Interface mutations in a minibinder designed against a Saprospiraceae HicA family toxin

Target, a type II toxin-antitoxin system HicA family toxin: MSNKEKANIKTLVGEIHSLGYRVIFEKGNFQSGHCIVLDRKVIVINKFLSDKVKVLTLKDLLYQIRKEESGRGKFSVPN

Starting binder, 94 residues: GKLIRVLVFVLEDKGKYTVILDAEDREDDEDSEESYSAVVDSKDEIKKEAEKLSKKYIKATGYKIEKKPTYVPNANYKGNKPLFTRELYIRSPN

Predicted starting complex, target first:
């Protein structure tokens, strides 16, 4: 089932990328999430997460991004 | 060559600082074994690690520095908020 999760990750990353985000997979001490680095929209995913958890995390972040863009984009996004 | 904007930023969690490099032409590849991050326990170590990661990326790509690196404070942001960002521009060959 790992191949299905990896295919899902690639599809989700592609959707997030089409919304103007970069997705970064890195090791470290941080919670996976989205942030603004200067003017660059970024999602940072902790590589220590399992593939299944990466899929769930990416789905949740994609939902949050789409919700923010439909309801609050004018005032809360620095660009 | 193509001008590439490289950002090195910092995420804090529970007193540890993860320094992360992102560049416009870096692959968003979940499977990549190359890593451009480091964890430090002190704010005093952040700038040294940011420089090390930048040098690692420049050596790996062979790109040349176009403009001097700068440190830019990030605006306030709720959620995962970087402390500051090291910004540099490098140029790809042709």
């Amino acid at each position: 089932m790992s191949n299905k999760e990896k295919a899902n990750i690639k599809t989700l990353v592609g959707e997030i990328h089409s919304l103007g985000y970069r997705v970064i997979f890195e090791k470290g001490n941080f919670q996976s999430g989205h942030c603004i680095v200067l003017d660059r929209k970024v999602i940072v995913i902790n590589k220590f997460l399992s593939d299944k958890v990466k899929v769930l995390t990416l789905k949740d972040l994609l939902y949050q991004i789409r919700k923010e863009e439909s309801g609050r984009g004018k005032f809360s996004v620095p660009n | 060559g193509k001008l590439i904007r490289v950002l090195v930023f910092v995420l804090e969690d529970k007193g540890k600082y993860t320094v992360i490099l992102d560049a416009e032409d870096r692959e968003d590849d979940e499977d990549s074994e190359e890593s451009y991050s480091a964890v430090v326990d002190s704010k005093d170590e952040i700038k040294k690690e940011a420089e090390k990661l930048s040098k690692k990326y420049i050596k790996a790509t062979g790109y040349k520095i176009e403009k001097k690196p700068t440190y830019v404070p990030n605006a306030n942001y709720k959620g995962n908020k970087p402390l500051f960002t090291r910004e540099l521009y490098i140029r790809s060959p042709n």

The site lies mainly on the target's strands and loops. It combines a hydrophobic patch (Ile24, Phe30, Val37, Val44), charged side chains (Arg22, Glu26, Arg40) and a flank formed by Lys6, Ile9 and Phe25. The binder meets it chiefly through its first three strands and a long loop. All structures and effects described here are computed, not measured. Each mutant is compared with the template, the best binder up to that point.

1. K16Q, Y36Q and E87D leave predicted binding essentially unchanged. Gln16 adds a hydrogen bond to target Asn29, and Asp87 settles against target Leu38, but binder Glu24 loses its salt bridge to target Arg40. Gln36 still bonds to target Glu26 through its main chain.

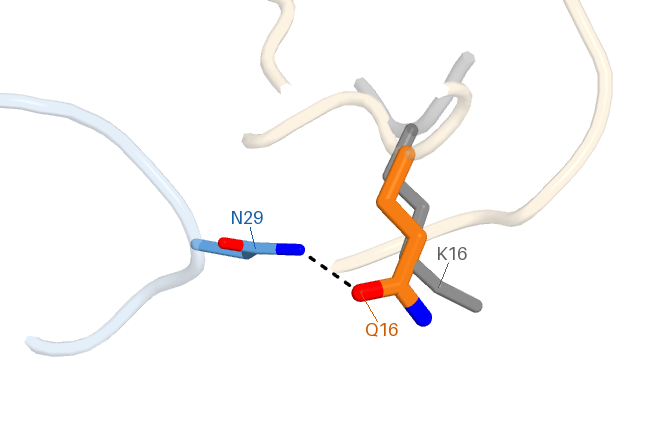
K16Q beside target Asn29, with the old side chain in gray, the new one in orange and the target in blue. Each close-up shows one of several predicted models, with close polar atoms joined by dashes; some don't hold up in repeat predictions, and the text doesn't count them.

2. The T18K, E24D, Y77L mutant is a poorer predicted binder. Lys18 gives up threonine's contacts with target Gly28 and Asn29, bonding to the backbone of Lys27 instead. Asp24 loses a main-chain bond to target Arg22, and Leu77 loses tyrosine's hold on target His34, Cys35 and Ile36. Any of these could contribute.

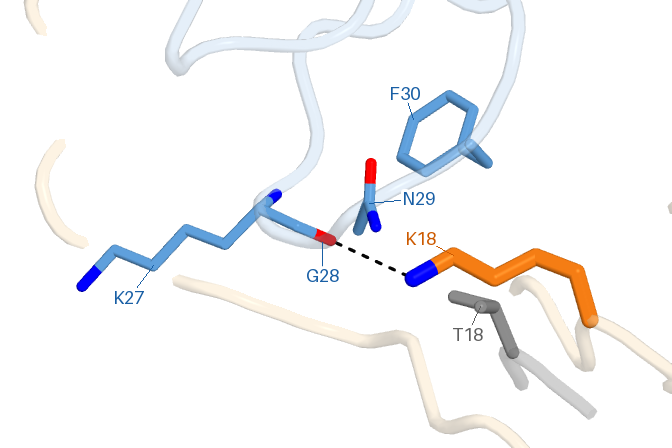
T18K with target Lys27, Gly28, Asn29 and Phe30.

3. R5H, E33A and Y36K make no appreciable difference to the score. His5 forgoes the salt bridge to target Asp39 but no longer sets a full positive charge beside target Arg40, which it hydrogen-bonds. These effects may offset each other. Ala33 and Lys36 only graze the target.

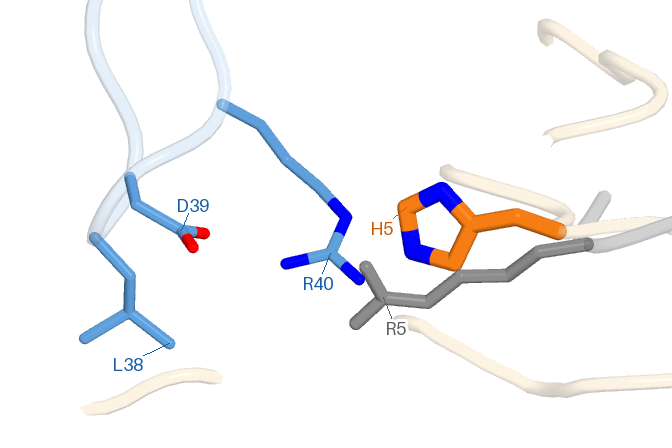
R5H with target Leu38, Asp39 and Arg40.

4. With R5W, F9Y and Y36E, predicted affinity holds level. Trp5 trades the salt bridge for packing against target Leu38 and Arg40. Tyr9 stays on the hydrophobic patch, keeping target Val37 and exchanging Ile24 and Val44 for Val42. Glu36 preserves the main-chain bond, suggesting that this side chain matters little.

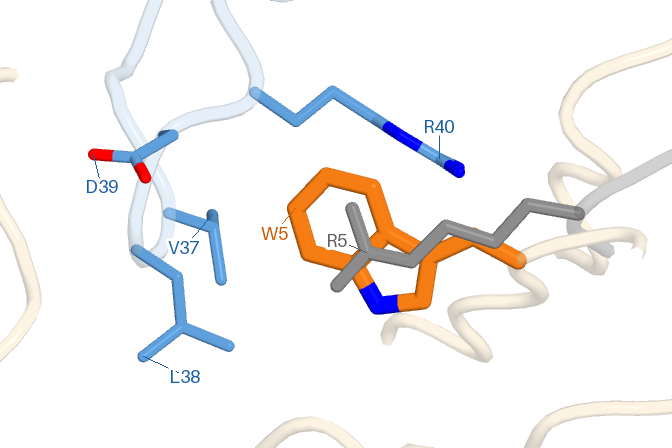
R5W with target Val37, Leu38, Asp39 and Arg40.

5. D13N, E30D and Y36R are predicted to improve binding, and the mutant becomes the template. Asn13 remains against target Phe30 and adds a hydrogen bond to Asn29, a plausible gain from an amide that can donate as well as accept. The shorter Asp30 loses target Lys6 and Ile9 but keeps its salt bridge to Lys54. Arg36 retains the main-chain bond.

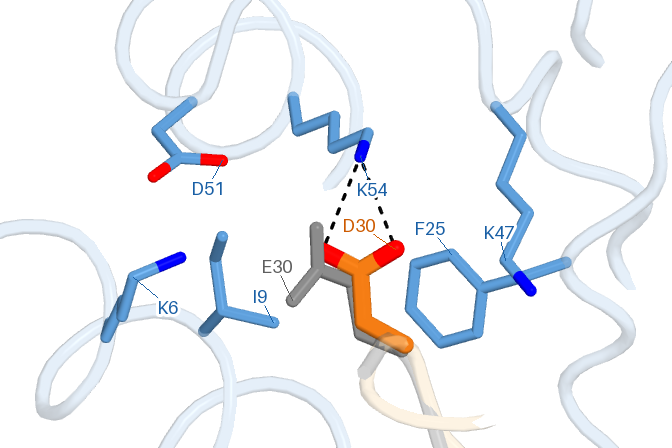
E30D with target Lys6, Ile9, Phe25, Asp51 and Lys54.

6. The D28Y, D30Y, R36Y mutant is superior by the score and replaces the template. The two aspartates lay near like charges, target Glu26 and Asp51 respectively. Tyr28 now rests on target Ile24 and Phe25, and Tyr30 on Lys6, Ile9 and Phe25. Covering nonpolar surface and relieving repulsion probably outweigh the lost salt bridge to target Lys54. Position 36 reverts to its original tyrosine.

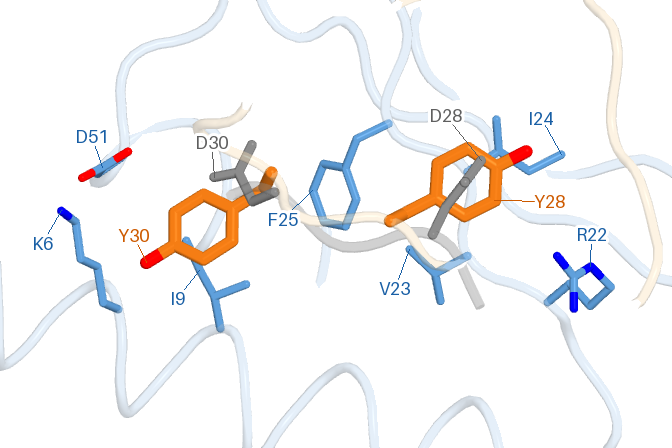
D28Y and D30Y with target Lys6, Ile9, Ile24, Phe25 and Asp51.

7. Predicted affinity falls sharply with D22Q, Y36R and S37Q. No reliable binding pose emerges, so the new contacts are unknown. In the template, Asp22 pairs with target Arg22 and Arg40, while Ser37 hydrogen-bonds to target Glu26 and the Lys27 backbone. Arg36 was tolerated earlier, which points to the two glutamines.

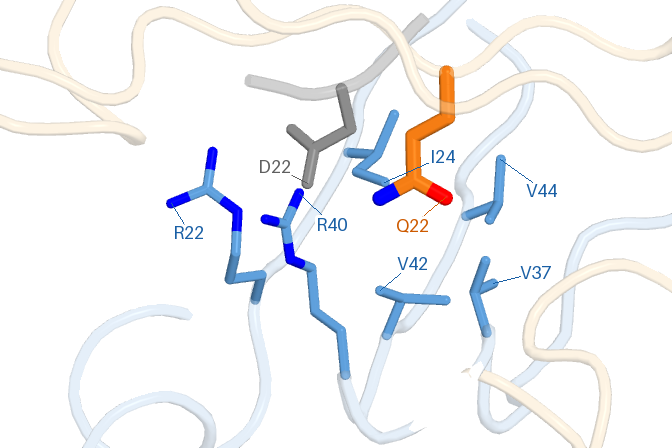
D22Q, laid onto the template's pose, with target Arg22, Ile24 and Arg40.

8. Y28S, S35V and E87Y give a much poorer predicted binder, which cannot be placed on the target with confidence. Serine is too small to reproduce the packing of Tyr28 on target Ile24 and Phe25, and valine lacks the hydroxyl that Ser35 offers target Glu26. Either loss could matter; Glu87 had only brushed target Leu38.

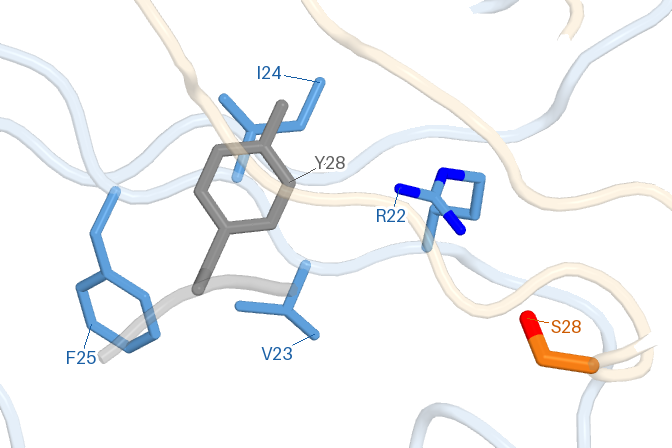
Y28S, laid onto the template's pose, with target Arg22, Val23, Ile24 and Phe25.

9. The combination R5H, I20L and A23F is inferior by the score. His5 behaves as in mutant 3, and Phe23 makes only the main-chain bond that alanine made. Leu20 additionally reaches target Ile24, but binder Phe9 and Leu11 both leave target Val44, suggesting disturbed packing on the hydrophobic patch.

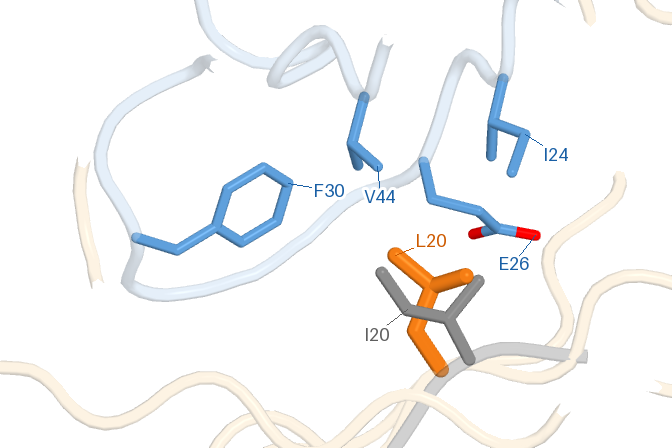
I20L with target Ile24, Glu26, Phe30 and Val44.

10. N13Y, D22A and Y77F are predicted to impair binding severely. Ala22 loses the salt bridges to target Arg22 and Arg40 and the main-chain bond to the latter. Tyr13 spreads over target Asn29, Phe30 and Gln31 without asparagine's hydrogen bond, and Phe77 gains target Val37. The added packing apparently cannot replace the polar contacts.

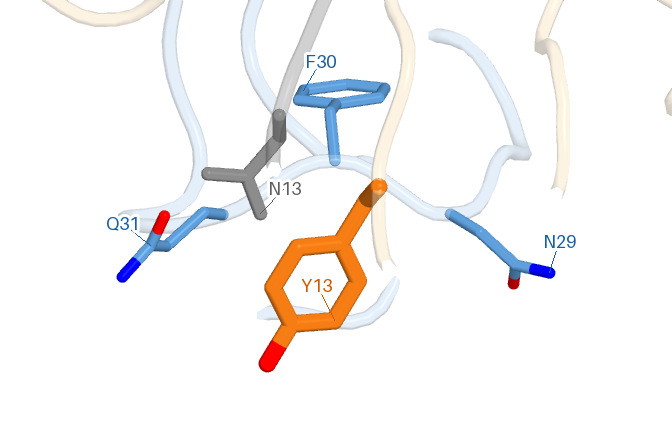
N13Y with target Asn29, Phe30 and Gln31.

11. For I20A, E24D and N74H, predicted affinity falls. The small Ala20 all but loses isoleucine's packing on target Glu26 and Phe30, and Asp24 no longer bonds to target Arg22. His74 keeps the bond to the backbone of target Ile36 and adds contact with Val37. Binder Arg5 and Asp22 also lose their main-chain bonds to target Arg40.

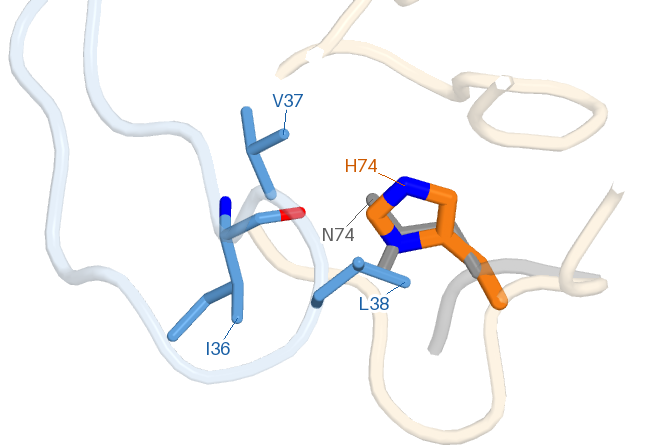
N74H with target Ile36, Val37 and Leu38.

12. N13S, D22E and N74I yield a mutant that is far inferior by the score. Glu22 retains both salt bridges but not the main-chain bond to target Arg40, so length may matter here as well as charge. Ser13 and Ile74 also lose hydrogen bonds, to target Asn29 and Ile36 respectively, leaving the cause unresolved.

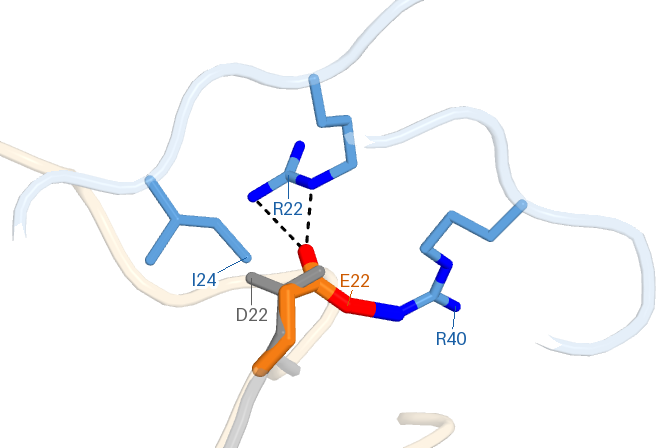
D22E with target Arg22, Ile24 and Arg40.

13. N13S, A23L and E24K greatly impair predicted binding. Ser13 again scarcely reaches target Asn29 and Phe30, and Leu23 adds no contact. Lys24 brings a positive charge against target Arg22 and Arg40, which is probably unfavorable. Both it and binder Arg26 lose main-chain bonds to target Arg22.

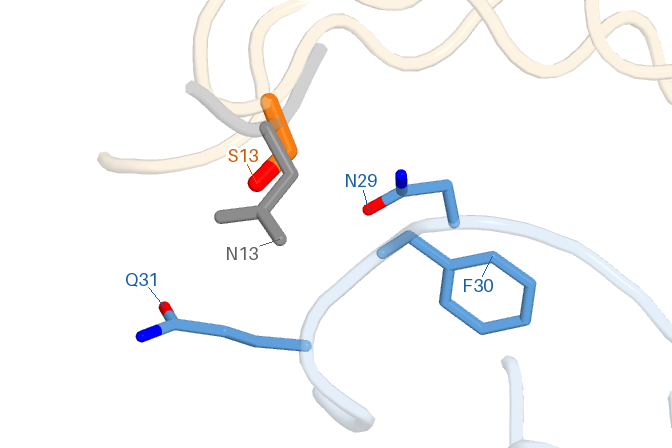
N13S with target Asn29, Phe30 and Gln31.

14. With A60K, V72L and P73F, predicted affinity rises, and all three mutations pass into the template. Direct contacts do not explain this: positions 60 and 73 make none consistently, and Leu72 touches target Leu38 less than valine did. The effect may be indirect, since binder Asn80 gains a backbone-to-backbone bond with target Ile36 and binder Pro82 now meets target Val37.

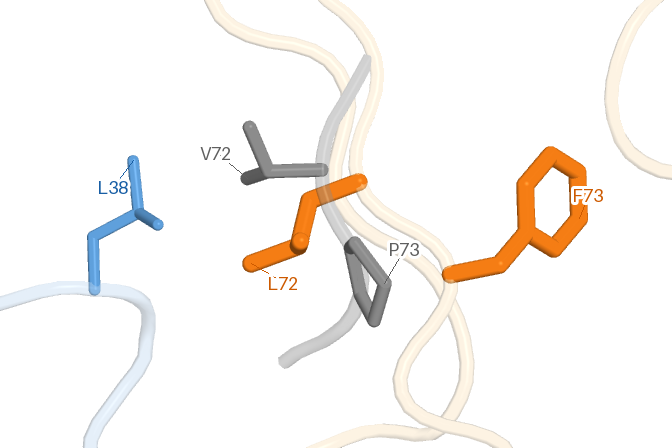
V72L and P73F with target Leu38.

15. The L7M, F9M, E34Q mutant is a far poorer predicted binder. Both flexible methionines lose target Val37, and Met9 also loses Val44, which probably loosens the hydrophobic center. Main-chain bonds to target Arg22 and Arg40 disappear too, while Gln34 gains one to target Lys47.

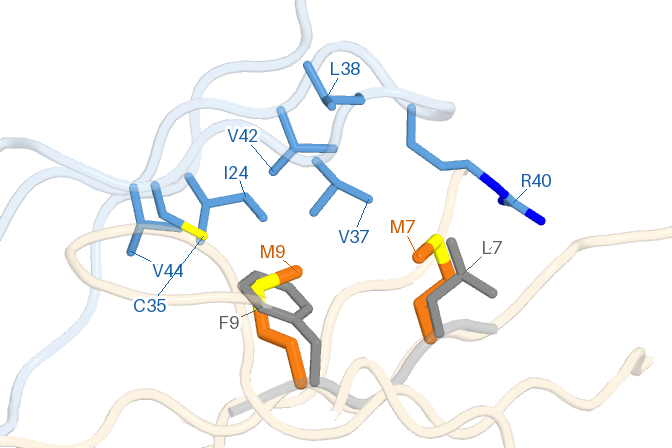
L7M and F9M with target Ile24, Val37, Arg40 and Val44.

16. N13K, Y30W and S37K lower predicted affinity steeply. Trp30 keeps tyrosine's partners and adds target Lys54, so suspicion falls on the new lysines. Lys13 loses the hydrogen bond to target Asn29. Lys37 loses serine's bonds to target Glu26 and Lys27 and forms no salt bridge in return.

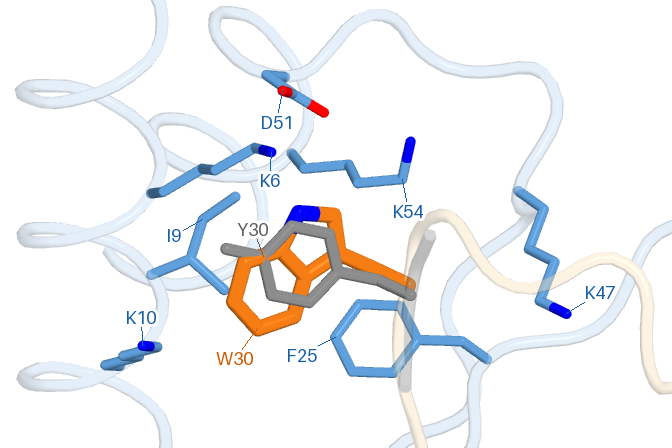
Y30W with target Lys6, Ile9, Phe25 and Lys54.

17. Together, L7I, F9W and E24L are predicted to impair binding heavily. Ile7 loses target Val37, and the larger Trp9 reaches target Cys35 and Val42 at the expense of Val44. Leu24 touches target Arg22 without the former hydrogen bond. Binder Arg5 and Asp22 lose their main-chain bonds to target Arg40, suggesting that the strands sit differently.

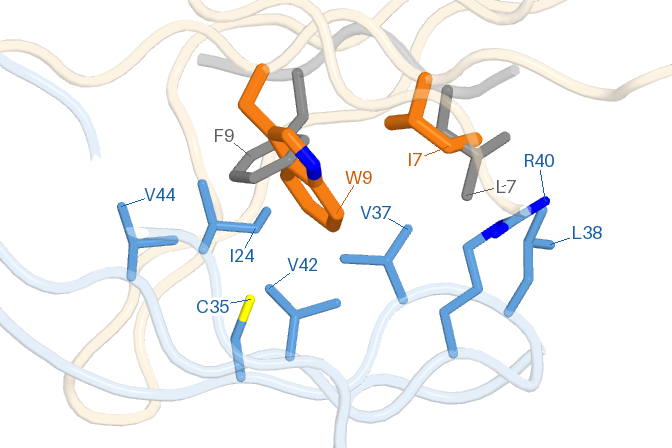
L7I and F9W with target Ile24, Cys35, Val37, Arg40, Val42 and Val44.

18. By the score, T18H, A23Y and S37Y are markedly inferior. His18 keeps only target Phe30, and Tyr23 adds no contact. Tyr37 replaces serine's hydrogen bonds with packing on target Glu26, Gly28 and Phe30. The rings may crowd this target loop, as binder Leu11 loses target Phe30 and Val44.

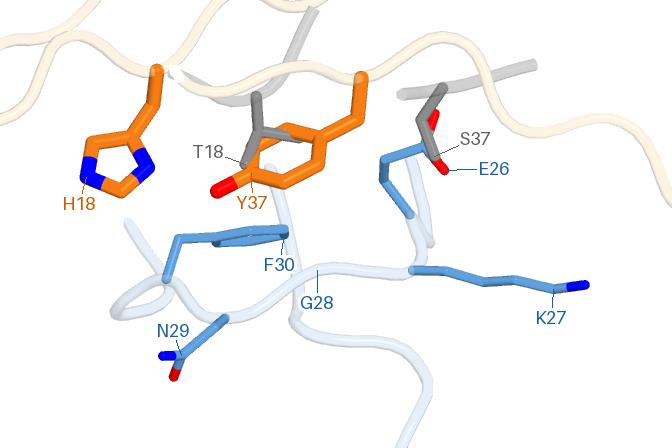
T18H and S37Y with target Glu26, Lys27, Gly28, Asn29 and Phe30.

19. L3K, N13D and E24D produce a poorer predicted binder. Lys3 makes no lasting contact, and Asp13 gives up the hydrogen bond to target Asn29. Asp24 forms a salt bridge with target Arg40 but loses its bond to Arg22, and the main-chain bonds from binder Arg5 and Asp22 to target Arg40 vanish again.

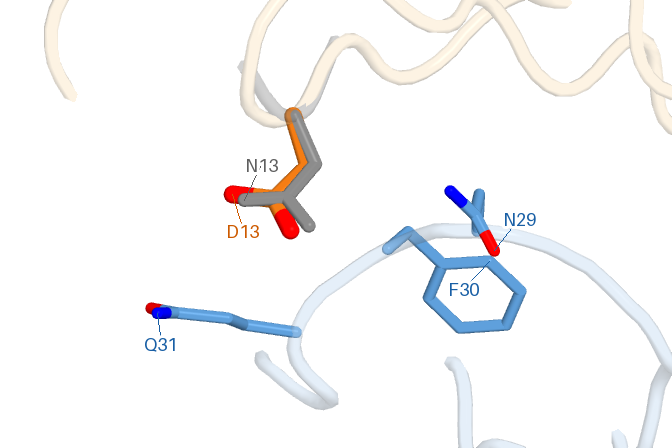
N13D with target Asn29, Phe30 and Gln31.

The best design is mutant 14, which differs from the start by D13N, D28Y, E30Y, A60K, V72L and P73F. It is a far better predicted binder, and its interface is modelled with confidence.

Final binder: GKLIRVLVFVLENKGKYTVILDAEDREYDYDSEESYSAVVDSKDEIKKEAEKLSKKYIKKTGYKIEKKPTYLFNANYKGNKPLFTRELYIRSPN

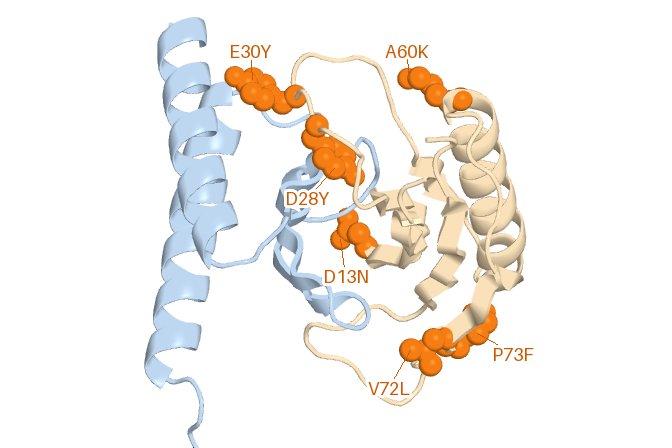
The final complex, with the target in pale blue, the binder in pale orange and side chains that differ from the start as orange spheres.

The predictions favor a hydrophobic center with closely fitted polar contacts around it, although mutations were made in groups and individual roles remain inferences. Binder Leu7, Phe9, Leu11 and Ile20 cover the target's hydrophobic patch, with tyrosine also tolerated at position 9. Aromatic side chains at binder positions 28 and 30 suit the surface around target Phe25. Binder position 22 favors aspartate between target Arg22 and Arg40, with Glu24 retained nearby. Along target residues 26 to 30, small hydrogen-bonding side chains are preferred: binder Asn13, Thr18, Ser35 and Ser37.

Binder position 36 acts through its main chain and accepts varied side chains, and position 5 is also fairly tolerant. The predictions disfavor replacing Asp22, even with glutamate, placing lysine near the target's arginines, enlarging binder residues 18, 23 or 37, and repacking the center in ways that break the main-chain bonds to target Arg22 and Arg40.